Mutating a nanobody against a Streptomyces sigma-70 region 2 protein

The target is an RNA polymerase sigma-70 region 2 domain-containing protein from an unclassified Streptomyces: MSSLTPDHAEARAQLELVFSKTYDLVLLTLTRLTAGDHAKAADLAEKVFVAAGHEYAHRTPGQWATWLRKTAGRVYDEDFLESCGVQP

The starting nanobody, numbered sequentially along its chain, is: QVQLVESGGGLVQSGDSLRLSCTASGRITRFRRMGWYRQAPGKRRELVADILIGGFTEYADSVKGRFTISRDNTKDTVYLQMNSLKPEDTAVYYCNALSFRTGENYWGKGTQVTVSS

Folding the sequences together gives this model.
């Protein structure tokens, strides 16, 4: 539903550009959520960008910052619950 | 300053497998791209495989289907699994990493892979 979807080589280059432009936003968000635990924040940032790579086909460049910030929150919440031993 | 140390090279026979490792002296999550290049005697250094922080991979055509790049953030290590090795894969293999902030490339010293027929 989008003849505007870039080919593979262009899509990869655009994704790399998005990542390089948004890394500081994601890291800042996670550093705040982890109360200054920079090592944990960097590890969670990786999970955020892995999720972004899976979602590439569903986003335009203008929506990435909002999506990444929300995704950082979800990744942090999931990690926090796991660290607390939450059982179903 | 980050150091990249390659290991896992060696002398093998055609058809064998090897796994190369590249371990960083710091967290590999600081790099937006890590990868492997190779250089055979008398040839230019060429890309073998790389991986973006988001999991996107790219492979040279000559290695597609035989080589697999992966990363393990808990060990700050990137791997290159090399299957079905051929004599033309003989080269020094170099680890490369591209940092987010500075855009600097970091290179390892290389590890030799030799594939006999």
């Amino acid at each position: 539903m989008s003849s505007l979807t870039p080919d593979h080589a262009e899509a990869r280059a655009q994704l790399e550009l998005v990542f390089s432009k948004t890394y500081d936003l994601v890291l800042l968000t996670l550093t705040r959520l982890t109360a200054g635990d920079h090592a944990k924040a960097a590890d969670l940032a990786e999970k955020v960008f892995v999720a972004a790579g899976h979602e590439y086909a569903h986003r335009t460049p203008g929506q990435w910052a909002t999506w990444l910030r929300k995704t950082a929150g979800r990744v942090y919440d999931e990690d926090f619950l796991e660290s607390c031993g939450v059982q179903p | 300053q980050v150091q990249l140390v390659e290991s896992g090279g060696g002398l093998v026979q055609s058809g064998d497998s090897l796994r190369l490792s590249c371990t960083a002296s710091g967290r590999i999550t600081r790099f937006r791209r890590m990868g492997w290049y190779r250089q055979a005697p008398g040839k230019r250094r060429e890309l073998v495989a790389d991986i973006l922080i988001g999991g996107f991979t790219e492979y040279a055509d000559s290695v597609k289907g035989r080589f697999t790049i992966s990363r393990d953030n808990t060990k700050d290590t990137v791997y290159l699994q090399m299957n079905s090795l051929k004599p033309e894969d003989t080269a020094v293999y170099y680890c490369n990493a591209l940092s987010f902030r500075t855009g600097e490339n970091y290179w390892g010293k290389g590890t030799q892979v030799t594939v006999s027929s």

Nothing here was made or tested; all structures and binding effects are computed predictions.

The first trial, D50→G/E58→V, replaces two acids in the binder's CDR2 loop that both form salt bridges with the target's R12. This is likely a setback. The variant has no reliable pose, plausibly because neither new residue can balance the arginine's charge.

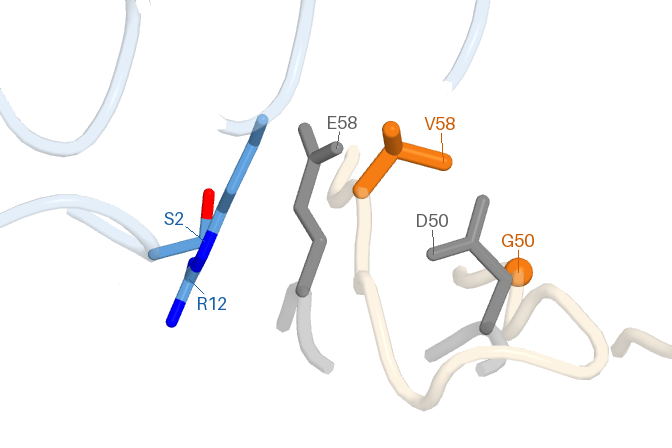
D50→G/E58→V near target R12, with old side chains gray, new ones orange and target residues blue. In every panel, a dashed line is a polar contact in that particular model; the text counts only contacts that most of the models share.

G54→A/F56→L also alters CDR2, where G54 grazes the target's F19, F49 and V50, and F56 rests against its R12 and L15. The pair seems to leave complex formation about the same, and the baseline stays. The pose is uncertain, so contacts cannot explain why.

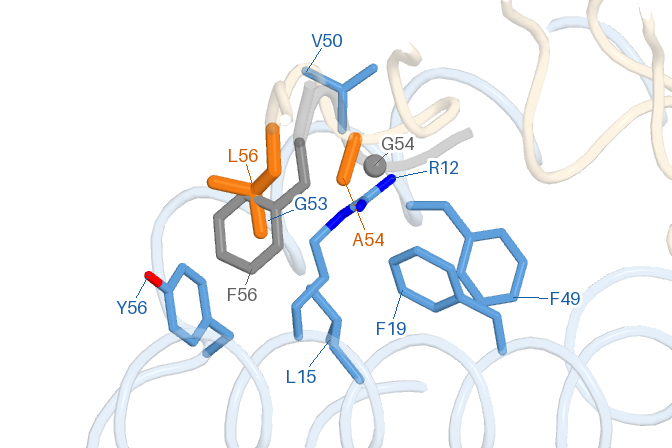
G54→A/F56→L beside target R12, L15, F19 and F49.

In I53→V/T57→A, the CDR2 isoleucine lies against the target's F19, E46 and F49, while the threonine only brushes its R12. Binding is presumably enhanced, and this becomes the baseline. V53 keeps target F19 and F49 but trades E46 for V50, and A57 makes a backbone hydrogen bond to target H8. Target E46 loses its salt bridge with binder R71 and gains a hydrogen bond from binder T29. Smaller side chains may let the loop settle better, though either mutation could be responsible.

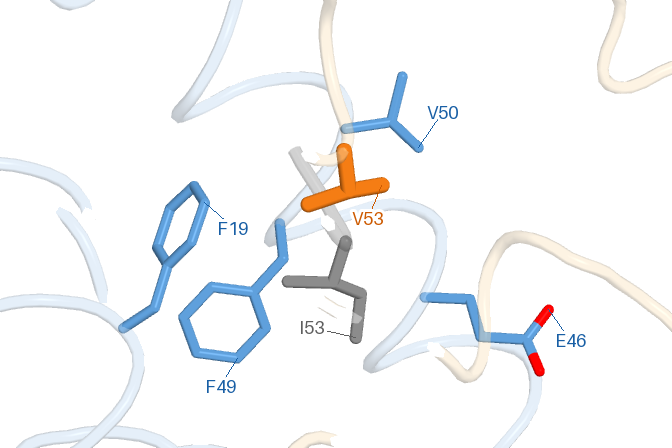
I53→V among target F19, E46, F49 and V50.

Next comes F56→V/E58→N. In the baseline, F56 touches the target's H8, R12, L15 and Y56, and E58 leans on its R12. Predicted affinity is essentially unchanged. Both new residues still touch that arginine, and position 56 keeps its backbone hydrogen bond to it, suggesting that the aromatic ring is dispensable.

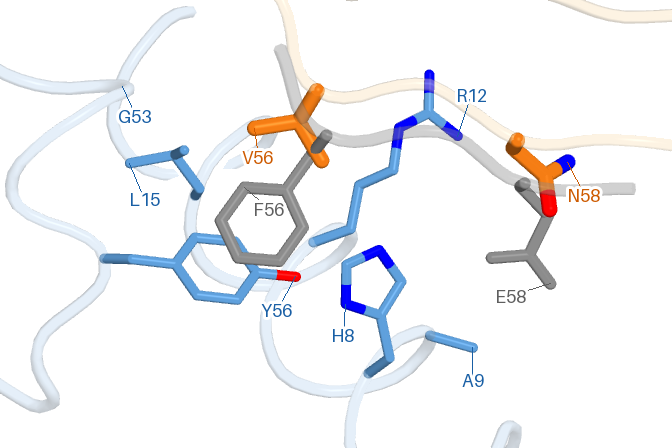
F56→V/E58→N near target H8, R12, L15 and Y56.

R33→Y/F100→S changes a CDR1 arginine that pairs with the target's E16, close to its like-charged R12, and a CDR3 phenylalanine that sits against its F19, Y23 and F49. The variant is predicted to be a far weaker binder. No dependable pose emerges. Losing the charge pair, the hydrophobic packing or both could explain this.

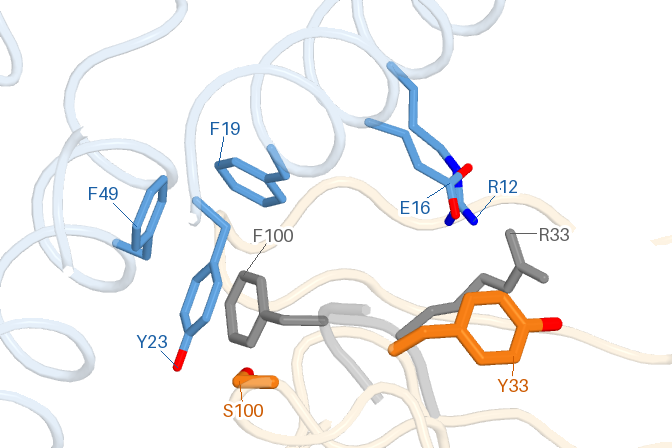
R33→Y/F100→S overlaid on the baseline pose, with target E16, F19, Y23 and F49.

D50→G/F100→Y removes the binder's salt bridge to target R12 and adds a hydroxyl to the ring facing target F19, Y23 and F49. In the prediction, this sharply reduces binding. The pose is unresolved. D50→G has now figured in two setbacks, though a polar hydroxyl may also suit that aromatic patch poorly.

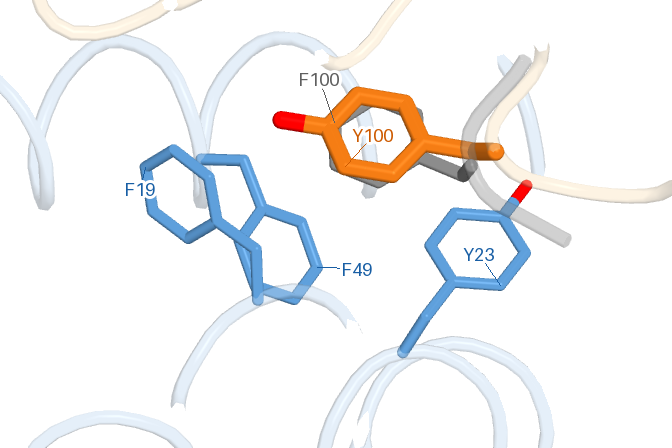
F100→Y overlaid on the baseline pose, with target F19, Y23 and F49.

In R32→K/L52→F, the CDR1 arginine rests on the target's F19, and the CDR2 leucine nestles among its R12, L15, E16 and F19. This is likely a large setback. No pose is trustworthy, but a rigid ring may be too bulky for the leucine's place, and lysine lacks arginine's flat end for covering an aromatic face.

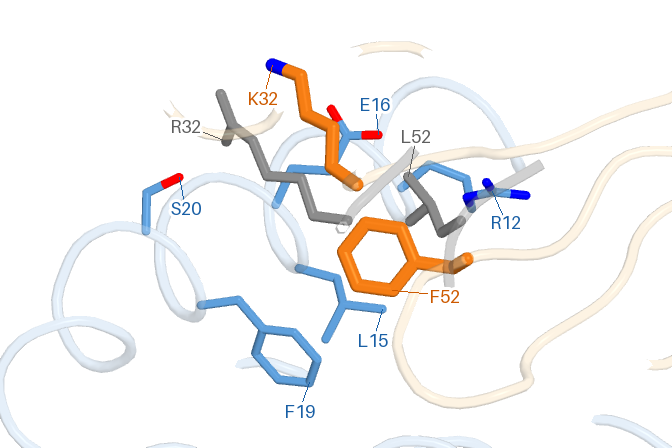
R32→K/L52→F near target R12, L15, E16 and F19.

R32→S/G54→L again changes the binder's contact with target F19, along with a glycine that skims the target's V50, G53 and H54. The pair seems to strongly disfavor complex formation. Without a clear pose, we can only infer that serine is too short or that leucine crowds the target helix.

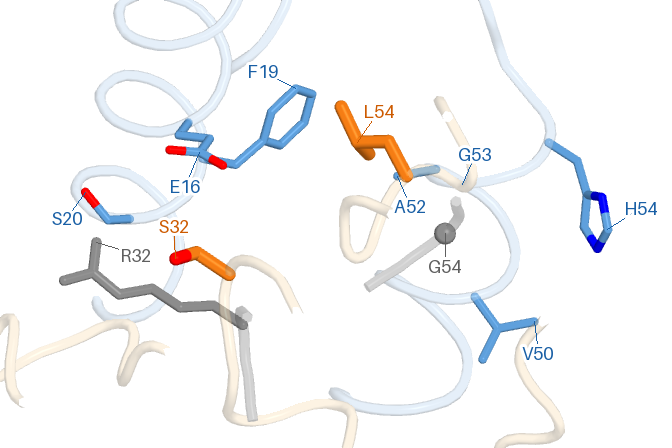
R32→S/G54→L near target F19, V50, G53 and H54.

R33→K/F100→M revisits the binder's salt bridge to target E16 and its packing against target F19, Y23 and F49. Binding is presumably maintained, and the baseline stands. K33 preserves the bridge, while M100 keeps target Y23 and F49 but loses F19. Retaining a positive charge and a large nonpolar side chain appears to be enough.

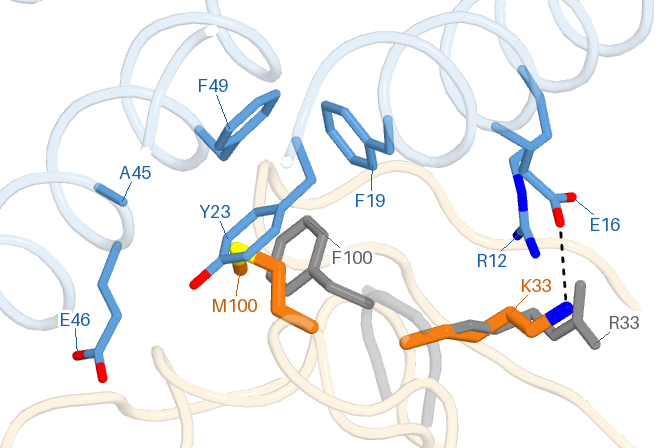
R33→K/F100→M with target E16, F19, Y23 and F49.

F56→D/G103→R replaces the ring lying on the target's H8, R12, L15 and Y56, plus a CDR3 glycine with no lasting contact. Predicted affinity improves, making this the baseline. D56 forms a salt bridge with target R12 and hydrogen bonds with target H8 and Y56, while R103 pairs with target D24. Complementary charges probably help, but the two effects cannot be separated.

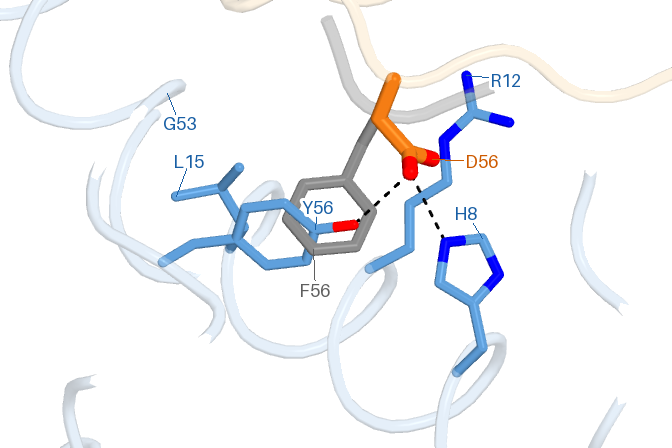
F56→D beside target H8, R12, L15 and Y56.

R27→S/F100→H alters a CDR1 arginine that bridges to the target's D43 and E46, and the ring on its F19, Y23 and F49. The variant is expected to bind much more weakly. Its pose cannot be pinned down. Serine cannot offset the acids, and histidine may be too polar for the aromatic patch.

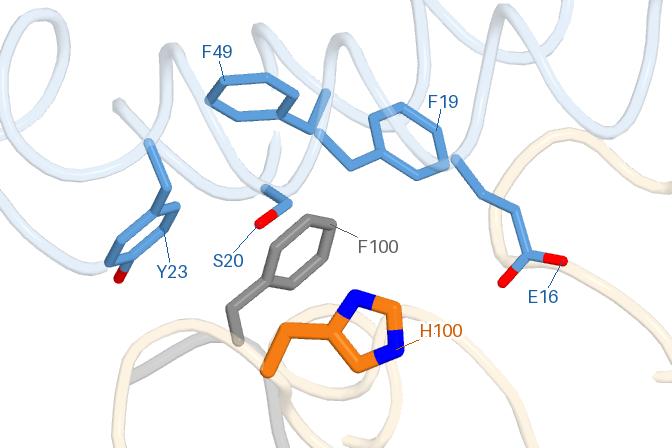
F100→H overlaid on the baseline pose, with target F19, Y23 and F49.

In R33→K/D56→M, the arginine pairs with the target's E16, and the aspartate bonds to its H8, R12 and Y56. The predicted effect is to boost binding, so both mutations join the baseline. K33 retains the salt bridge. M56 lies along the target's H8, A11, R12 and Y56, with a backbone hydrogen bond to R12, and binder R32 and L52 gain contact with target S20 and L15, respectively. Broader packing may outweigh the lost charge pair, although lysine could contribute too.

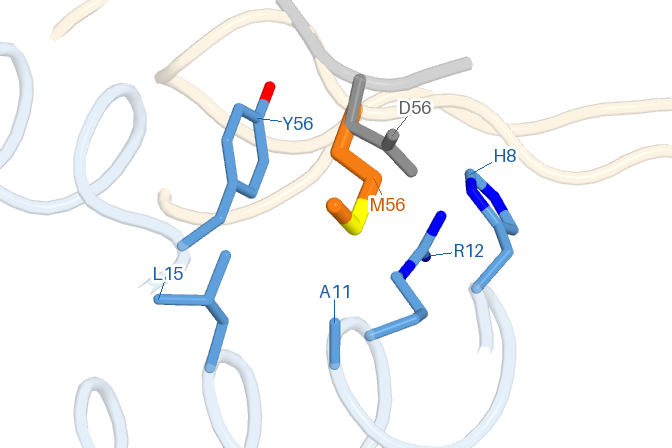
D56→M among target H8, A11, R12, L15 and Y56.

L52→Q/R101→I changes the leucine set among the target's R12, L15, E16 and F19, and a CDR3 arginine that hardly reaches its Y23. This is likely a severe setback. There is no convincing pose. The leucine's heavier involvement makes it the likelier cause, since a polar amide would replace nonpolar packing.

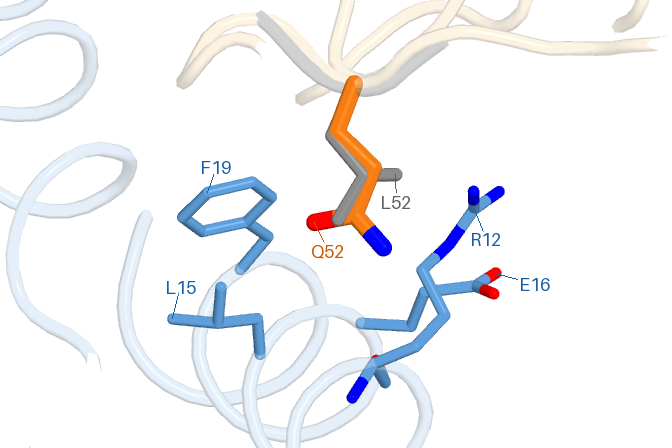
L52→Q overlaid on the baseline pose, with target R12, L15, E16 and F19.

T29→N/R30→N acts on CDR1, where T29 hydrogen-bonds to the target's E46 and touches its V50, and R30 just grazes E46. The pair seems to disfavor complex formation. N29 keeps the packing but loses the hydrogen bond, while N30 stays marginal. That lost bond, or less positive charge near the target's acid, may be the cost.

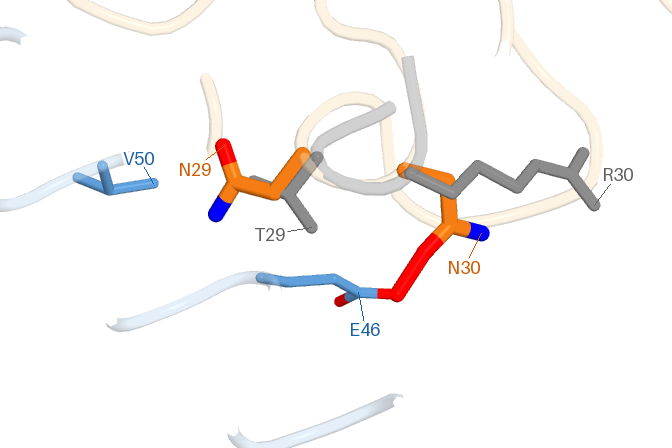
T29→N/R30→N beside target E46 and V50.

In M56→E/E58→F, the methionine covers the target's H8, A11, R12 and Y56, and the glutamate hydrogen-bonds to its H8 and touches R12. Binding is presumably much reduced. E56 contacts only target Y56, and F58 only target R12, so the loss of their hold on the target's H8 region is a plausible cause. Charge at binder position 56 is not a sufficient explanation, since a variant with aspartate there fared well.

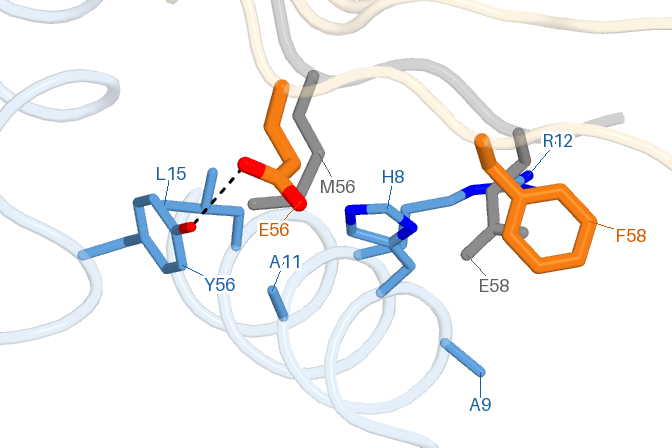
M56→E/E58→F near target H8, A11, R12 and Y56.

R27→K/L52→Y changes the binder's partner for target D43 and E46, and the leucine against target R12, L15, E16 and F19. Predicted affinity falls steeply. No pose is well supported. Because lysine keeps the charge, suspicion falls mainly on the bulky tyrosine, though arginine's longer reach may matter.

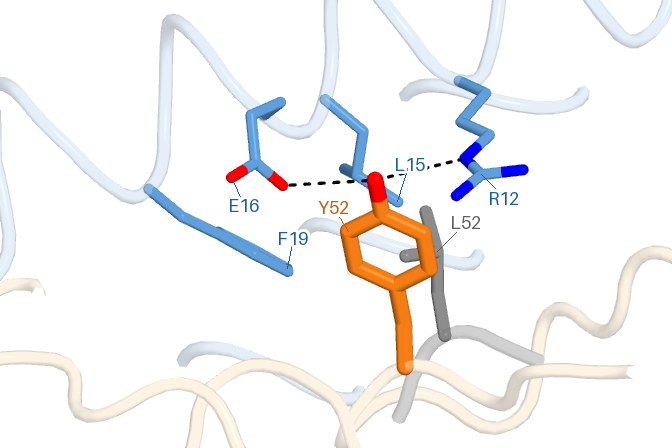
L52→Y with target R12, L15, E16 and F19.

G54→F/R103→K replaces the glycine skimming the target's V50, G53 and H54, and the arginine paired with its D24. The variant is modelled as a far weaker binder. K103 keeps its salt bridge, and F54 reaches the target's F19, A52, G53 and Y56. However, binder R32 and L52 both lose target F19, and L52 also loses target L15. The added ring may gain its contacts by displacing more useful ones.

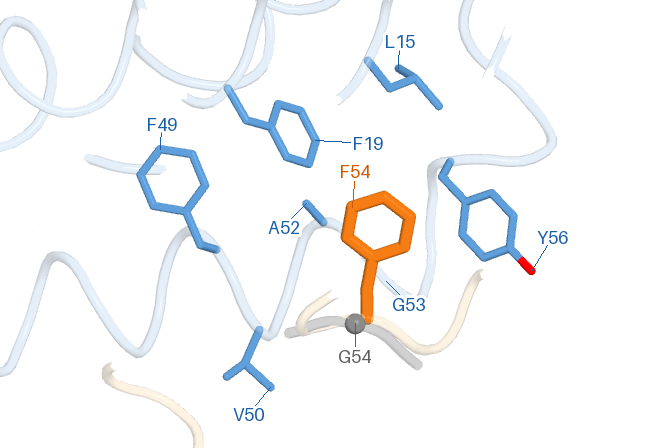
G54→F among target F19, A52, G53 and Y56.

D50→E/L52→F lengthens the acid paired with the target's R12 and enlarges the leucine against its R12, L15, E16 and F19. The predicted result is a large drop in binding. E50 keeps the salt bridge but approaches the like-charged target E16, and F52 no longer touches target F19. Repulsion and poorer fit could both contribute.

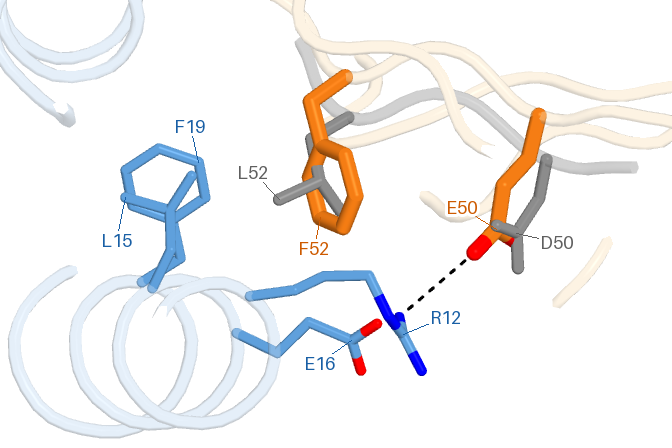
D50→E/L52→F near target R12, L15, E16 and F19.

The best design overall carries R33→K/I53→V/F56→M/T57→A/G103→R. It is predicted to bind far better than the start, with moderate confidence in its interface. Its sequence is: QVQLVESGGGLVQSGDSLRLSCTASGRITRFRKMGWYRQAPGKRRELVADILVGGMAEYADSVKGRFTISRDNTKDTVYLQMNSLKPEDTAVYYCNALSFRTRENYWGKGTQVTVSS

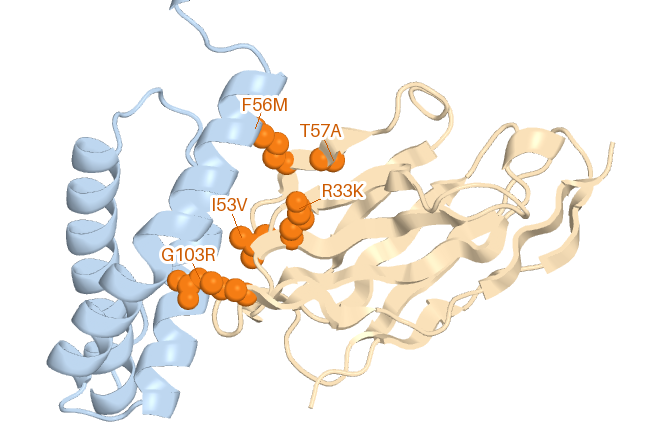
The final complex, with the target pale blue, the binder pale orange and side chains that differ from the start as orange spheres.

The predictions favor a binder that covers the target's hydrophobic helical surface and matches the charges around it. Binder L52 fits against target L15 and F19, a compact V53 against F19 and F49, and a large nonpolar residue at binder position 100, phenylalanine or methionine, against target Y23 and F49. Binder R32 adds cover over target F19. Around the target's H8 and R12, the favored arrangement is a flexible M56, a small A57 and a polar residue at 58.

For charge pairing, the predictions favor binder D50 opposite target R12, lysine or arginine at 33 opposite target E16, R27 opposite target D43 and E46, and R103 opposite target D24. Binder T29 supplies a hydrogen bond to target E46.

On the binder, they argue against aromatic or polar replacements at 52, anything bulky at 54, polar groups at 100, hydrophobic residues at 58, and removing or lengthening the acid at 50. Every trial changed two positions, so each single-position preference remains an inference.